Q: The target is phosphoglycerate mutase from Streptococcus equi, possibly just one domain of it, and its sequence reads: MKSILVPNEGDLNENMWSDIANANNITVDEFKQKATPRLFADSVAALDKQRASGFGESIPAEDYATASRRLKKAIQDIAKREAKADASGNVLIVSHGLAICTMLDGLIDHFEMPAGGLKNASVTLLSYQNGRFQLKKLNDTSYLEQGRSASS
The binder is a 93-residue minibinder, and its starting sequence reads: SEKLFILFDYELDEESGVMSEENMESLAKEIIKMGPGTVIEIPFNSEDPEEDGDLYPAEFNDKTTPEDLIGVIKLVDELAKEKKKKKKKKKKN

A model of the two together, with the target as the first chain:
């Protein structure tokens, strides 16, 4: 899922953190320490808009306001549908780190994104009960150590 | 009464090695251990959010093997990428 940034033709190994930091004449570490879901998503959207006007082929990235509203509605609609169906099952959502952080920022009071965003292959766990989401675990990669420890 | 929403940050980057066969198996075992459920992909960048609510059903339960769940995750991701490509072509045309 590449919903946040679509690289231009000459930019094959993208790290949006680096691209945004360079565009603002700050270090990657400085940006990672300051970034919130809003700042990151709006920065991506602004950078993508500049690039798209020169190339004309990419669908522009959504800014924070648009993405946050859509993602929050999507997960809330899924939760209502699953609860209405009287389903007993859990929901595995496969998505992208910024999308997850943007979604969480709209769902969880006082959400603080980890510096630099989510680790690749991380698992974040929400509980849904009584119409509300609660953050149970954030940015978890401990299962990767279990695989390493279990290799014999 | 309580439902768990398991949000997986999935990027297909075979060169990084993070999502190796062993790591995918460990992930799948952990998810199956939490209980039965469904697999859904939510795209971040969508022009038609109402259309993206029902990526095809992919259920898992205590009879699901880790290999089966891994296959479902990859299939859901593949279908989402094909849908995105069709939207791009439709808009260009």
């Amino acid at each position: 899922m590449k919903s946040i940034l679509v690289p231009n033709e000459g930019d094959l190994n993208e790290n949006m953190w680096s691209d945004i930091a360079n565009a603002n004449n700050i270090t990657v570490d400085e940006f990672k320490q300051k970034a919130t879901p809003r700042l990151f998503a709006d920065s991506v959207a602004a950078l993508d808009k500049q690039r798209a006007s020169g190339f004309g082929e990419s669908i522009p990235a959504e800014d924070y306001a648009t993405a946050s509203r859509r993602l929050k509605k999507a997960i809330q609609d899924i939760a209502k549908r699953e609860a209405k169906a009287d389903a007993s099952g859990n929901v595995l959502i496969v998505s992208h780190g910024l999308a997850i952080c943007t979604m969480l920022d709209g769902l969880i009071d006082h959400f603080e994104m980890p510096a630099g965003g989510l680790k690749n292959a991380s698992v974040t766990l929400l509980s849904y009960q009584n119409g509300r989401f609660q953050l149970k675990k954030l940015n978890d990669t401990s299962y990767l150590e279990q695989g390493r420890s279990a290799s014999s | 009464s309580e439902k768990l929403f398991i949000l997986f940050d999935y990027e297909l980057d075979e060169e990084s090695g993070v999502m190796s066969e062993e790591n995918m198996e460990s992930l799948a075992k952990e998810i199956i251990k939490m209980g039965p459920g469904t697999v859904i992909e939510i795209p971040f960048n969508s022009e038609d959010p109402e259309e993206d609510g029902d990526l095809y059903p992919a259920e898992f339960n205590d009879k699901t093997t880790p290999e089966d769940l891994i296959g479902v995750i990859k299939l859901v991701d593949e279908l989402a990428k094909e849908k995105k490509k069709k939207k791009k072509k439709k808009k260009k045309n």
Where does the binder sit?

A: Its first strand, K3 to D9, forms backbone hydrogen bonds with two stretches of the target, N90 to S95 and A121 to Y128. F5 points into a greasy pocket that includes the target's I75, I78, V91 and F133. The binder's second strand, T38 to I42, also bonds along N90 to V94, while its first helix lies near the target's L92, Y143 and L144. At each step, a set of swaps is made on the parent, meaning the best design so far. The structures and the verdicts on binding all come from computation, not from experiment, and may be mistaken.

Q: The first step is F8L/I40V/D48E. F8 pairs through its backbone with the target's I93 and S95 and touches A121; I40 touches I78 and V91; D48 has no steady contact. Stronger binder, weaker binder, or no change?

A: Stronger binder, by prediction, so all three swaps carry forward. L8 keeps every contact F8 had. V40 still touches I78 and V91 but drops a backbone bond to V94, and E48 touches nothing. The contacts don't explain the gain, and nothing here separates the three swaps.

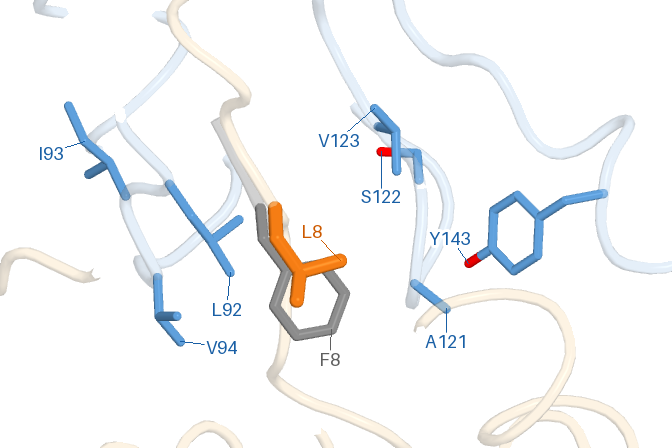
Close-up of F8L on the binder, old side chain gray and new one orange, with the target's L92, I93, V94, A121 and Y143 among the residues in blue. These views use one predicted model apiece and draw its polar contacts as dashes; the description keeps to bonds found in a majority of the models.

Q: On that new parent, take S1Y/S26M/N45F. S1 only grazes the target's Y128, S26 rests on Y143, and N45 brushes L5 and R70. Is predicted binding higher or lower afterwards?

A: Lower, so the parent stays. M26 gains L144 and G147, and Y1 brushes more residues, but F45 now grazes only R70. Elsewhere F5 loses I78 and L8 loses A121. The added bulk probably disturbs better-placed neighbors, though which swap does so is unclear.

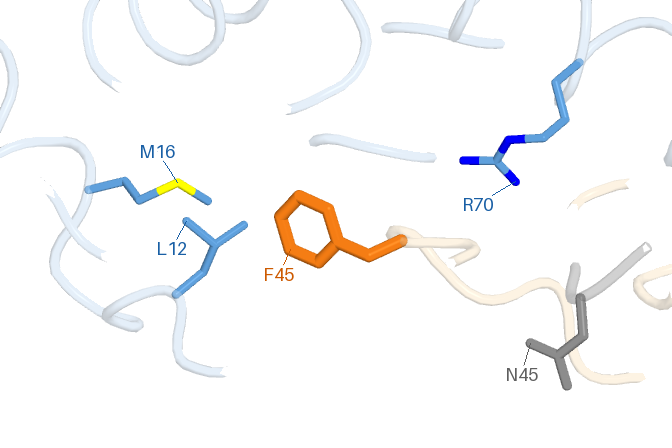
Close-up of N45F on the binder, with the target's L12, M16 and R70.

Q: Next is L12M/E30S/K84S. L12 has no steady contact, E30 grazes the target's Y143, and K84 grazes N8. Does this push the predicted affinity up or down?

A: Neither direction, it seems, and the parent stays. M12 still touches nothing, S30 still grazes Y143, and S84 loses its slight touch on N8. These side chains do little at the interface, which likely explains the flat result.

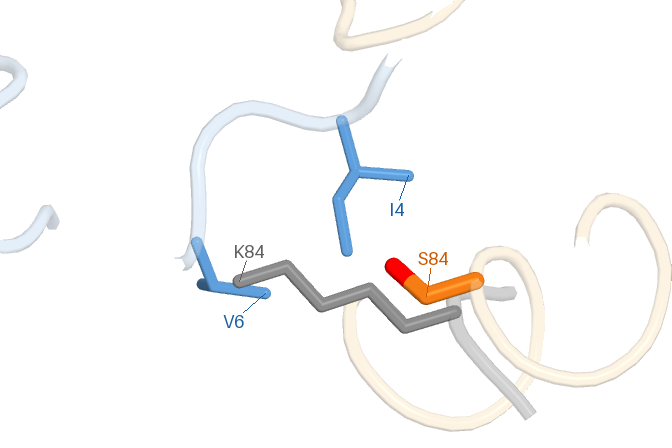
Close-up of K84S on the binder, with the target's I4 and V6.

Q: Now I42A/N45Q/V76W. I42 packs against the target's I78 and I93, N45 brushes L5 and R70, and V76 touches V94. Does the target get a stronger partner than the parent?

A: No, an equivalent one by prediction; the parent stays. A42 gives up both isoleucines and touches S95 instead. Q45 brushes S3, R70 and H96, and W76 keeps V94. The contacts don't say why losing the isoleucines costs nothing here; another swap may be compensating.

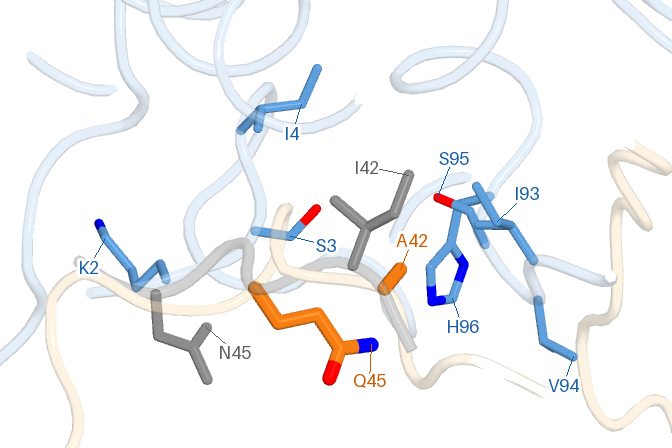
Close-up of I42A and N45Q on the binder, with the target's S3, I93, V94, S95 and H96 among the residues drawn.

Q: Then L4A/S26R/I42V. L4 packs on the target's N90 and S127 and bonds through its backbone to N90 and V91. S26 rests on Y143, and I42 on I78 and I93. True or false: predicted binding changes very little?

A: False; it deteriorates, and the parent stays. A4 keeps the backbone bonds but no longer reaches S127. R26 only grazes Y143 and L144, and V42 keeps I93 but not I78. Smaller side chains at 4 and 42 probably bury less greasy surface, but the step can't say which swap matters most.

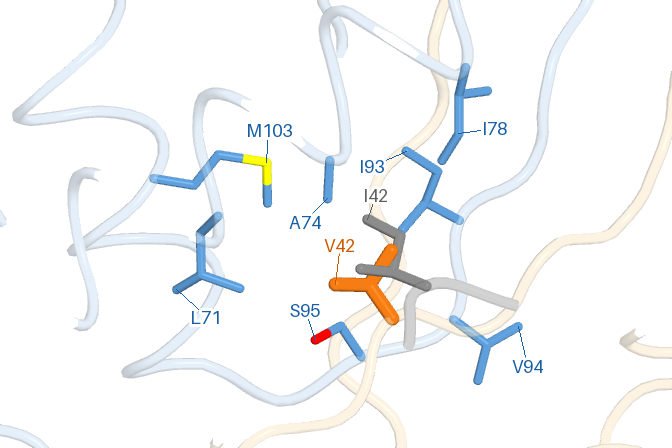
Close-up of I42V on the binder, with the target's L71, A74, I78, I93 and M103 among the residues drawn.

Q: Consider L7F/I31F/G35H. L7 packs among the target's I93, I100, M103, T124 and L126; I31 packs on L92; G35 grazes N90. Which bin: stronger, weaker, or no change?

A: Weaker binder, by prediction; the parent stays. Contacts actually increase: F7 adds I75, F31 adds V123 and Y143, and H35 bonds to Y143. Yet the whole pose shifts, and M34 loses its backbone bond to N90. The larger side chains may fit only by moving the binder.

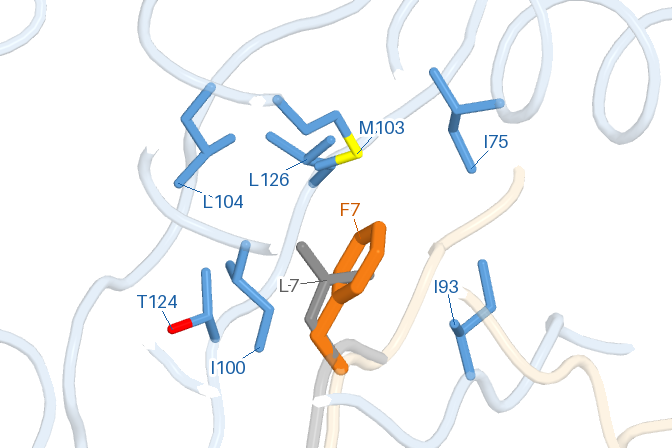
Close-up of L7F on the binder, with the target's I75, I93, I100, M103, T124 and L126 among the residues drawn.

Q: Next, D9Y/L27Q/P36L. The side chain of D9 bonds to the backbone of the target's G97 and packs on H96 and G97. L27 rests on Y143, and P36 pairs through its backbone with N90. Is predicted binding higher or lower?

A: Much lower, so the parent stays. Y9 spreads onto L118, K119 and N120 but loses the side-chain bond to G97. Q27 bonds to Y143 and to the backbone of A121, while L36 keeps its pairing. The pose shifts too. Losing the negative charge at 9 is one plausible cause, unproven in this mixture.

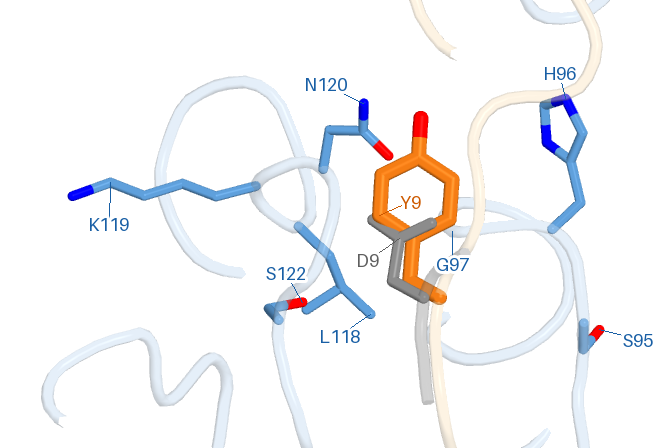
Close-up of D9Y on the binder, with the target's H96, G97, L118, K119 and N120 among the residues drawn.

Q: What about L8K/D9N/P43E? L8 pairs with the target's I93 and S95 and touches A121. D9 is as before, and P43 grazes R70. Up or down in predicted affinity?

A: Down, by a wide margin; the parent stays. The model can't place this binder with any confidence, so its new contacts can't be read. K8 puts a charge where a greasy side chain sat, and N9 removes one, so either could contribute.

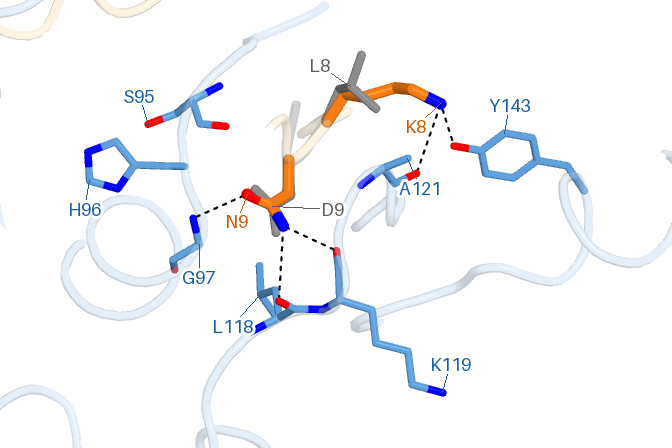
Close-up of D9N and L8K on the binder, with the target's S95, H96, G97, A121 and Y143 among the residues drawn.

Q: Now I31K/L55V/A80L. I31 packs on the target's L92; L55 and A80 have no steady contact. Is this a stronger partner for the target than the parent?

A: No, a far weaker one by prediction, and the parent stays. Again the placement is too uncertain to interpret. I31K is the only swap at a residue in steady contact, and a charged lysine suits greasy L92 poorly, so it is the likeliest suspect, though not isolated.

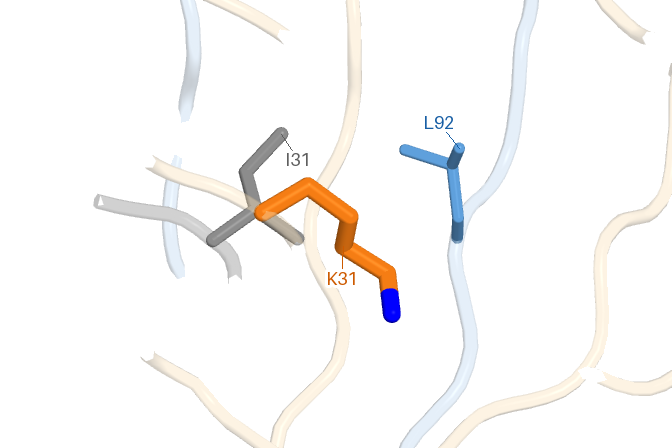
Close-up of I31K on the binder, with the target's L92.

Q: L4E/L27H/K84R comes next. L4 packs on the target's N90 and S127, L27 on Y143, and K84 grazes N8. True or false: predicted binding barely changes?

A: False; it deteriorates badly, and the parent stays. E4 forms a salt bridge with K136 and touches L125, but loses its backbone bond to N90 and its packing there and on S127. H27 trades Y143 for A121 and L144, R84 touches nothing steadily, and the pose shifts. The new salt bridge apparently doesn't repay putting charge and polarity in place of two leucines.

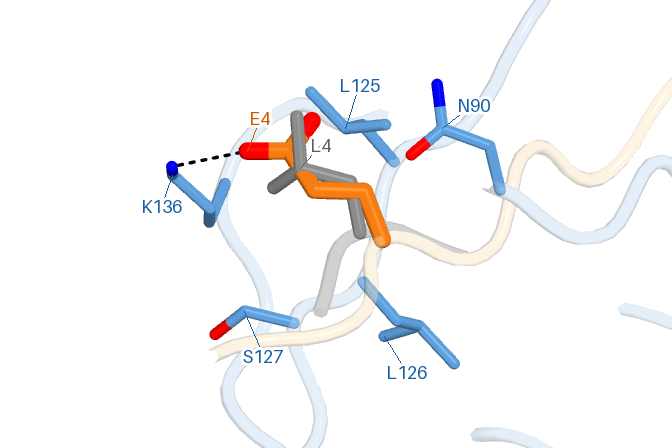
Close-up of L4E on the binder, with the target's N90, L125, S127 and K136 among the residues drawn.

Q: Then I31A/S46L/K87D. I31 packs on the target's L92, S46 brushes I4 and R70, and K87 grazes L5. Stronger, weaker, or no change?

A: Weaker, and by a lot, according to the prediction; the parent stays. A31 no longer touches the target, although the binder's L69 now reaches L92. L46 packs on R70, and D87 loses its graze. Alanine is probably too short to do isoleucine's job at 31, but the other swaps may share the blame.

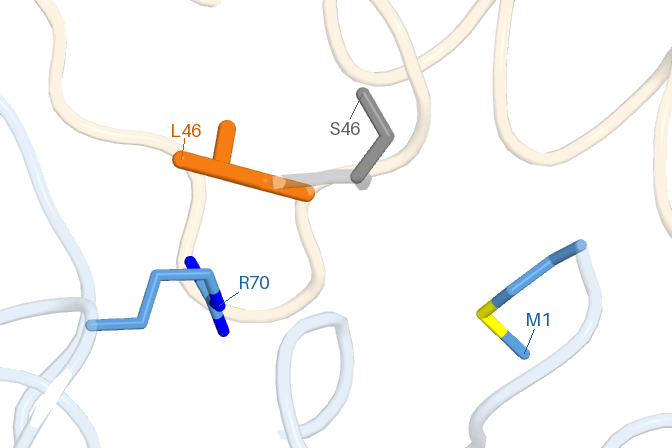
Close-up of S46L on the binder, with the target's M1 and R70.

Q: Take E2Q/L27F/E50L. E2 bonds to the target's S127 and packs on it, L27 rests on Y143, and E50 has no steady contact. Does predicted binding rise or fall?

A: It falls, and the parent stays. Q2 keeps the packing but loses the bond. F27 adds L92 and V123, and L50 finds A74. Meanwhile the binder's I31 and F60 both lose L92, perhaps because the bulkier F27 crowds them out.

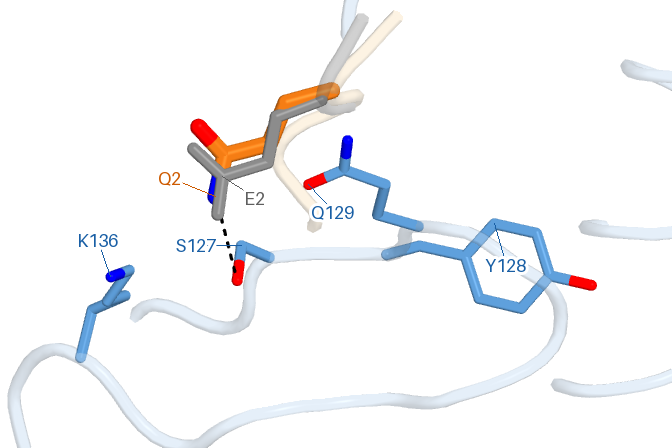
Close-up of E2Q on the binder, with the target's S127, Y128, Q129 and K136.

Q: F5R/I6E/D9F is next. F5 fills the pocket lined by the target's I75, I78, V91 and F133; I6 packs on L92 and L125; D9 holds G97. What happens to predicted affinity, up or down?

A: Down, very far; the parent stays. The pose shifts, and none of the three new residues keeps a steady contact with the target. Charged side chains at 5 and 6 are poorly suited to such greasy surroundings, and F9 again lacks the aspartate's charge.

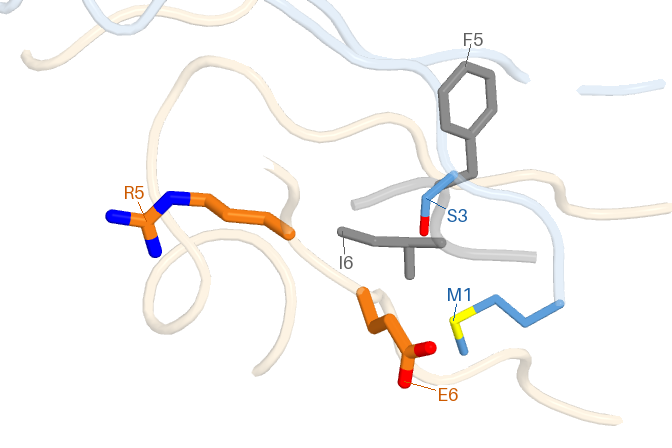
Close-up of F5R and I6E on the binder, with the target's M1 and S3.

Q: Now K3L/E30D/P57Y. The side chain of K3 bonds to the backbones of the target's A87 and G89 and packs on E82. E30 grazes Y143, and P57 touches nothing steadily. Is this a stronger partner than the parent?

A: Yes, a stronger one by prediction, so all three swaps carry forward. L3 gives up those side-chain bonds but packs on E82, A83 and Y128. D30 still grazes Y143, and Y57 makes no steady contact. Elsewhere, S26 bonds to the backbone of Y143 and D54 forms a salt bridge with R81. Greasy packing by L3 may help, but the swaps aren't separated.

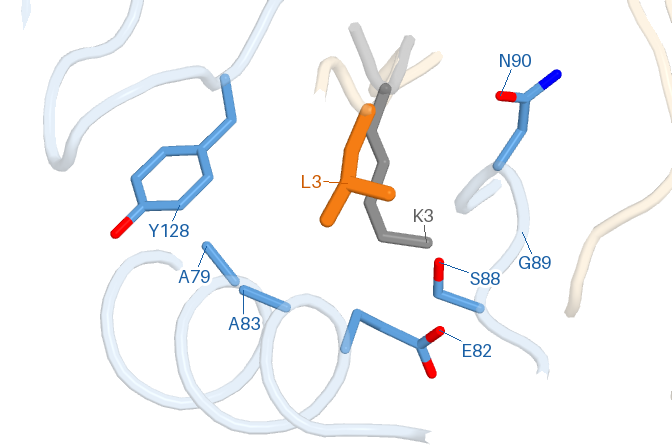
Close-up of K3L on the binder, with the target's E82, A83, G89 and Y128 among the residues drawn.

Q: On this newer parent, try D9S/S46P/K74E. D9 packs on the target's H96 and bonds to the backbone of G97; S46 grazes K2, E62 and R70; K74 has no steady contact. True or false: predicted binding changes very little?

A: False; it deteriorates, and the parent stays. S9 keeps the bond to G97 but swaps H96 for L118. P46 packs on E62, and E74 touches nothing. L4 also loses its backbone bond to N90 and its packing on S127. The missing charge at 9 may matter even with the G97 bond intact.

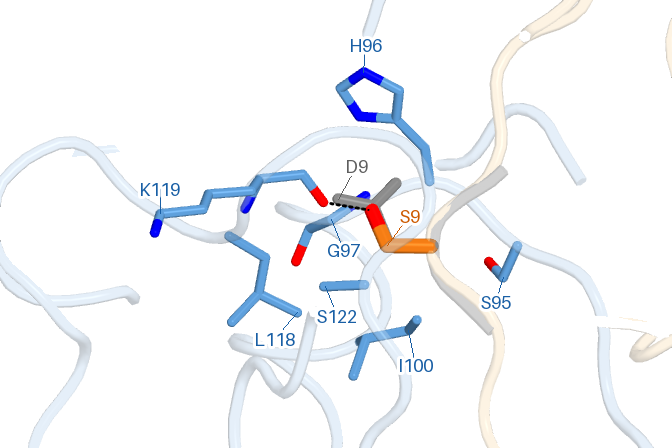
Close-up of D9S on the binder, with the target's H96, G97, L118 and K119 among the residues drawn.

Q: Which design stands as the overall best?

A: The parent from the K3L/E30D/P57Y step, which also carries F8L/I40V/D48E. It is predicted to bind better than the start, with a confidently modelled interface, and its sequence reads: SELLFILLDYELDEESGVMSEENMESLAKDIIKMGPGTVVEIPFNSEEPEEDGDLYYAEFNDKTTPEDLIGVIKLVDELAKEKKKKKKKKKKN

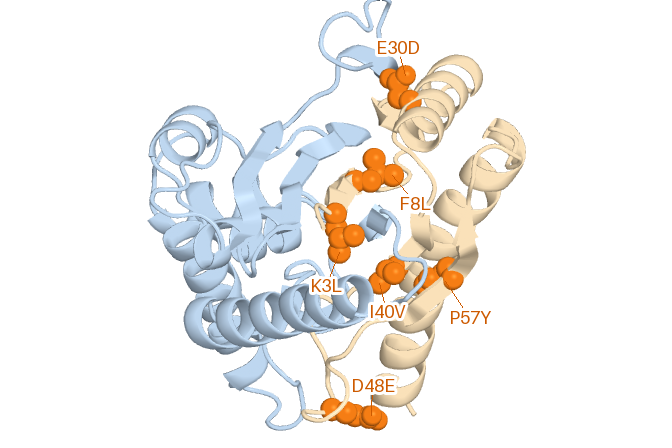
The whole final complex, target pale blue and binder pale orange, with the side chains that differ from the start as orange spheres.

Q: So what does this target want from a binder?

A: The predictions favor a greasy first strand that keeps its backbone pairing with the target. F5 and I6 sit in nonpolar surroundings, and the step that charged both fared very badly. Leucine looks best kept at 4 and 7, since the alanine, glutamate and phenylalanine steps there all lost ground. Leucine also serves at 8, where the lysine step collapsed. Position 3 accepts leucine in place of lysine.

At 9, keep aspartate: the steps with tyrosine, asparagine, phenylalanine and serine all fell. On the first helix, keep isoleucine at 31 against L92 and leucine at 27 by Y143; every step that changed either did worse. Position 42 is less settled, as its alanine step held even while its valine step slipped.

Avoid charge in the greasy core, and don't count on extra contacts to pay for added bulk. Residues that hardly touch the target, such as L12, E30 and K84, look freer to change. Every step mixed several swaps, so these are leanings about positions, not proof for any single residue.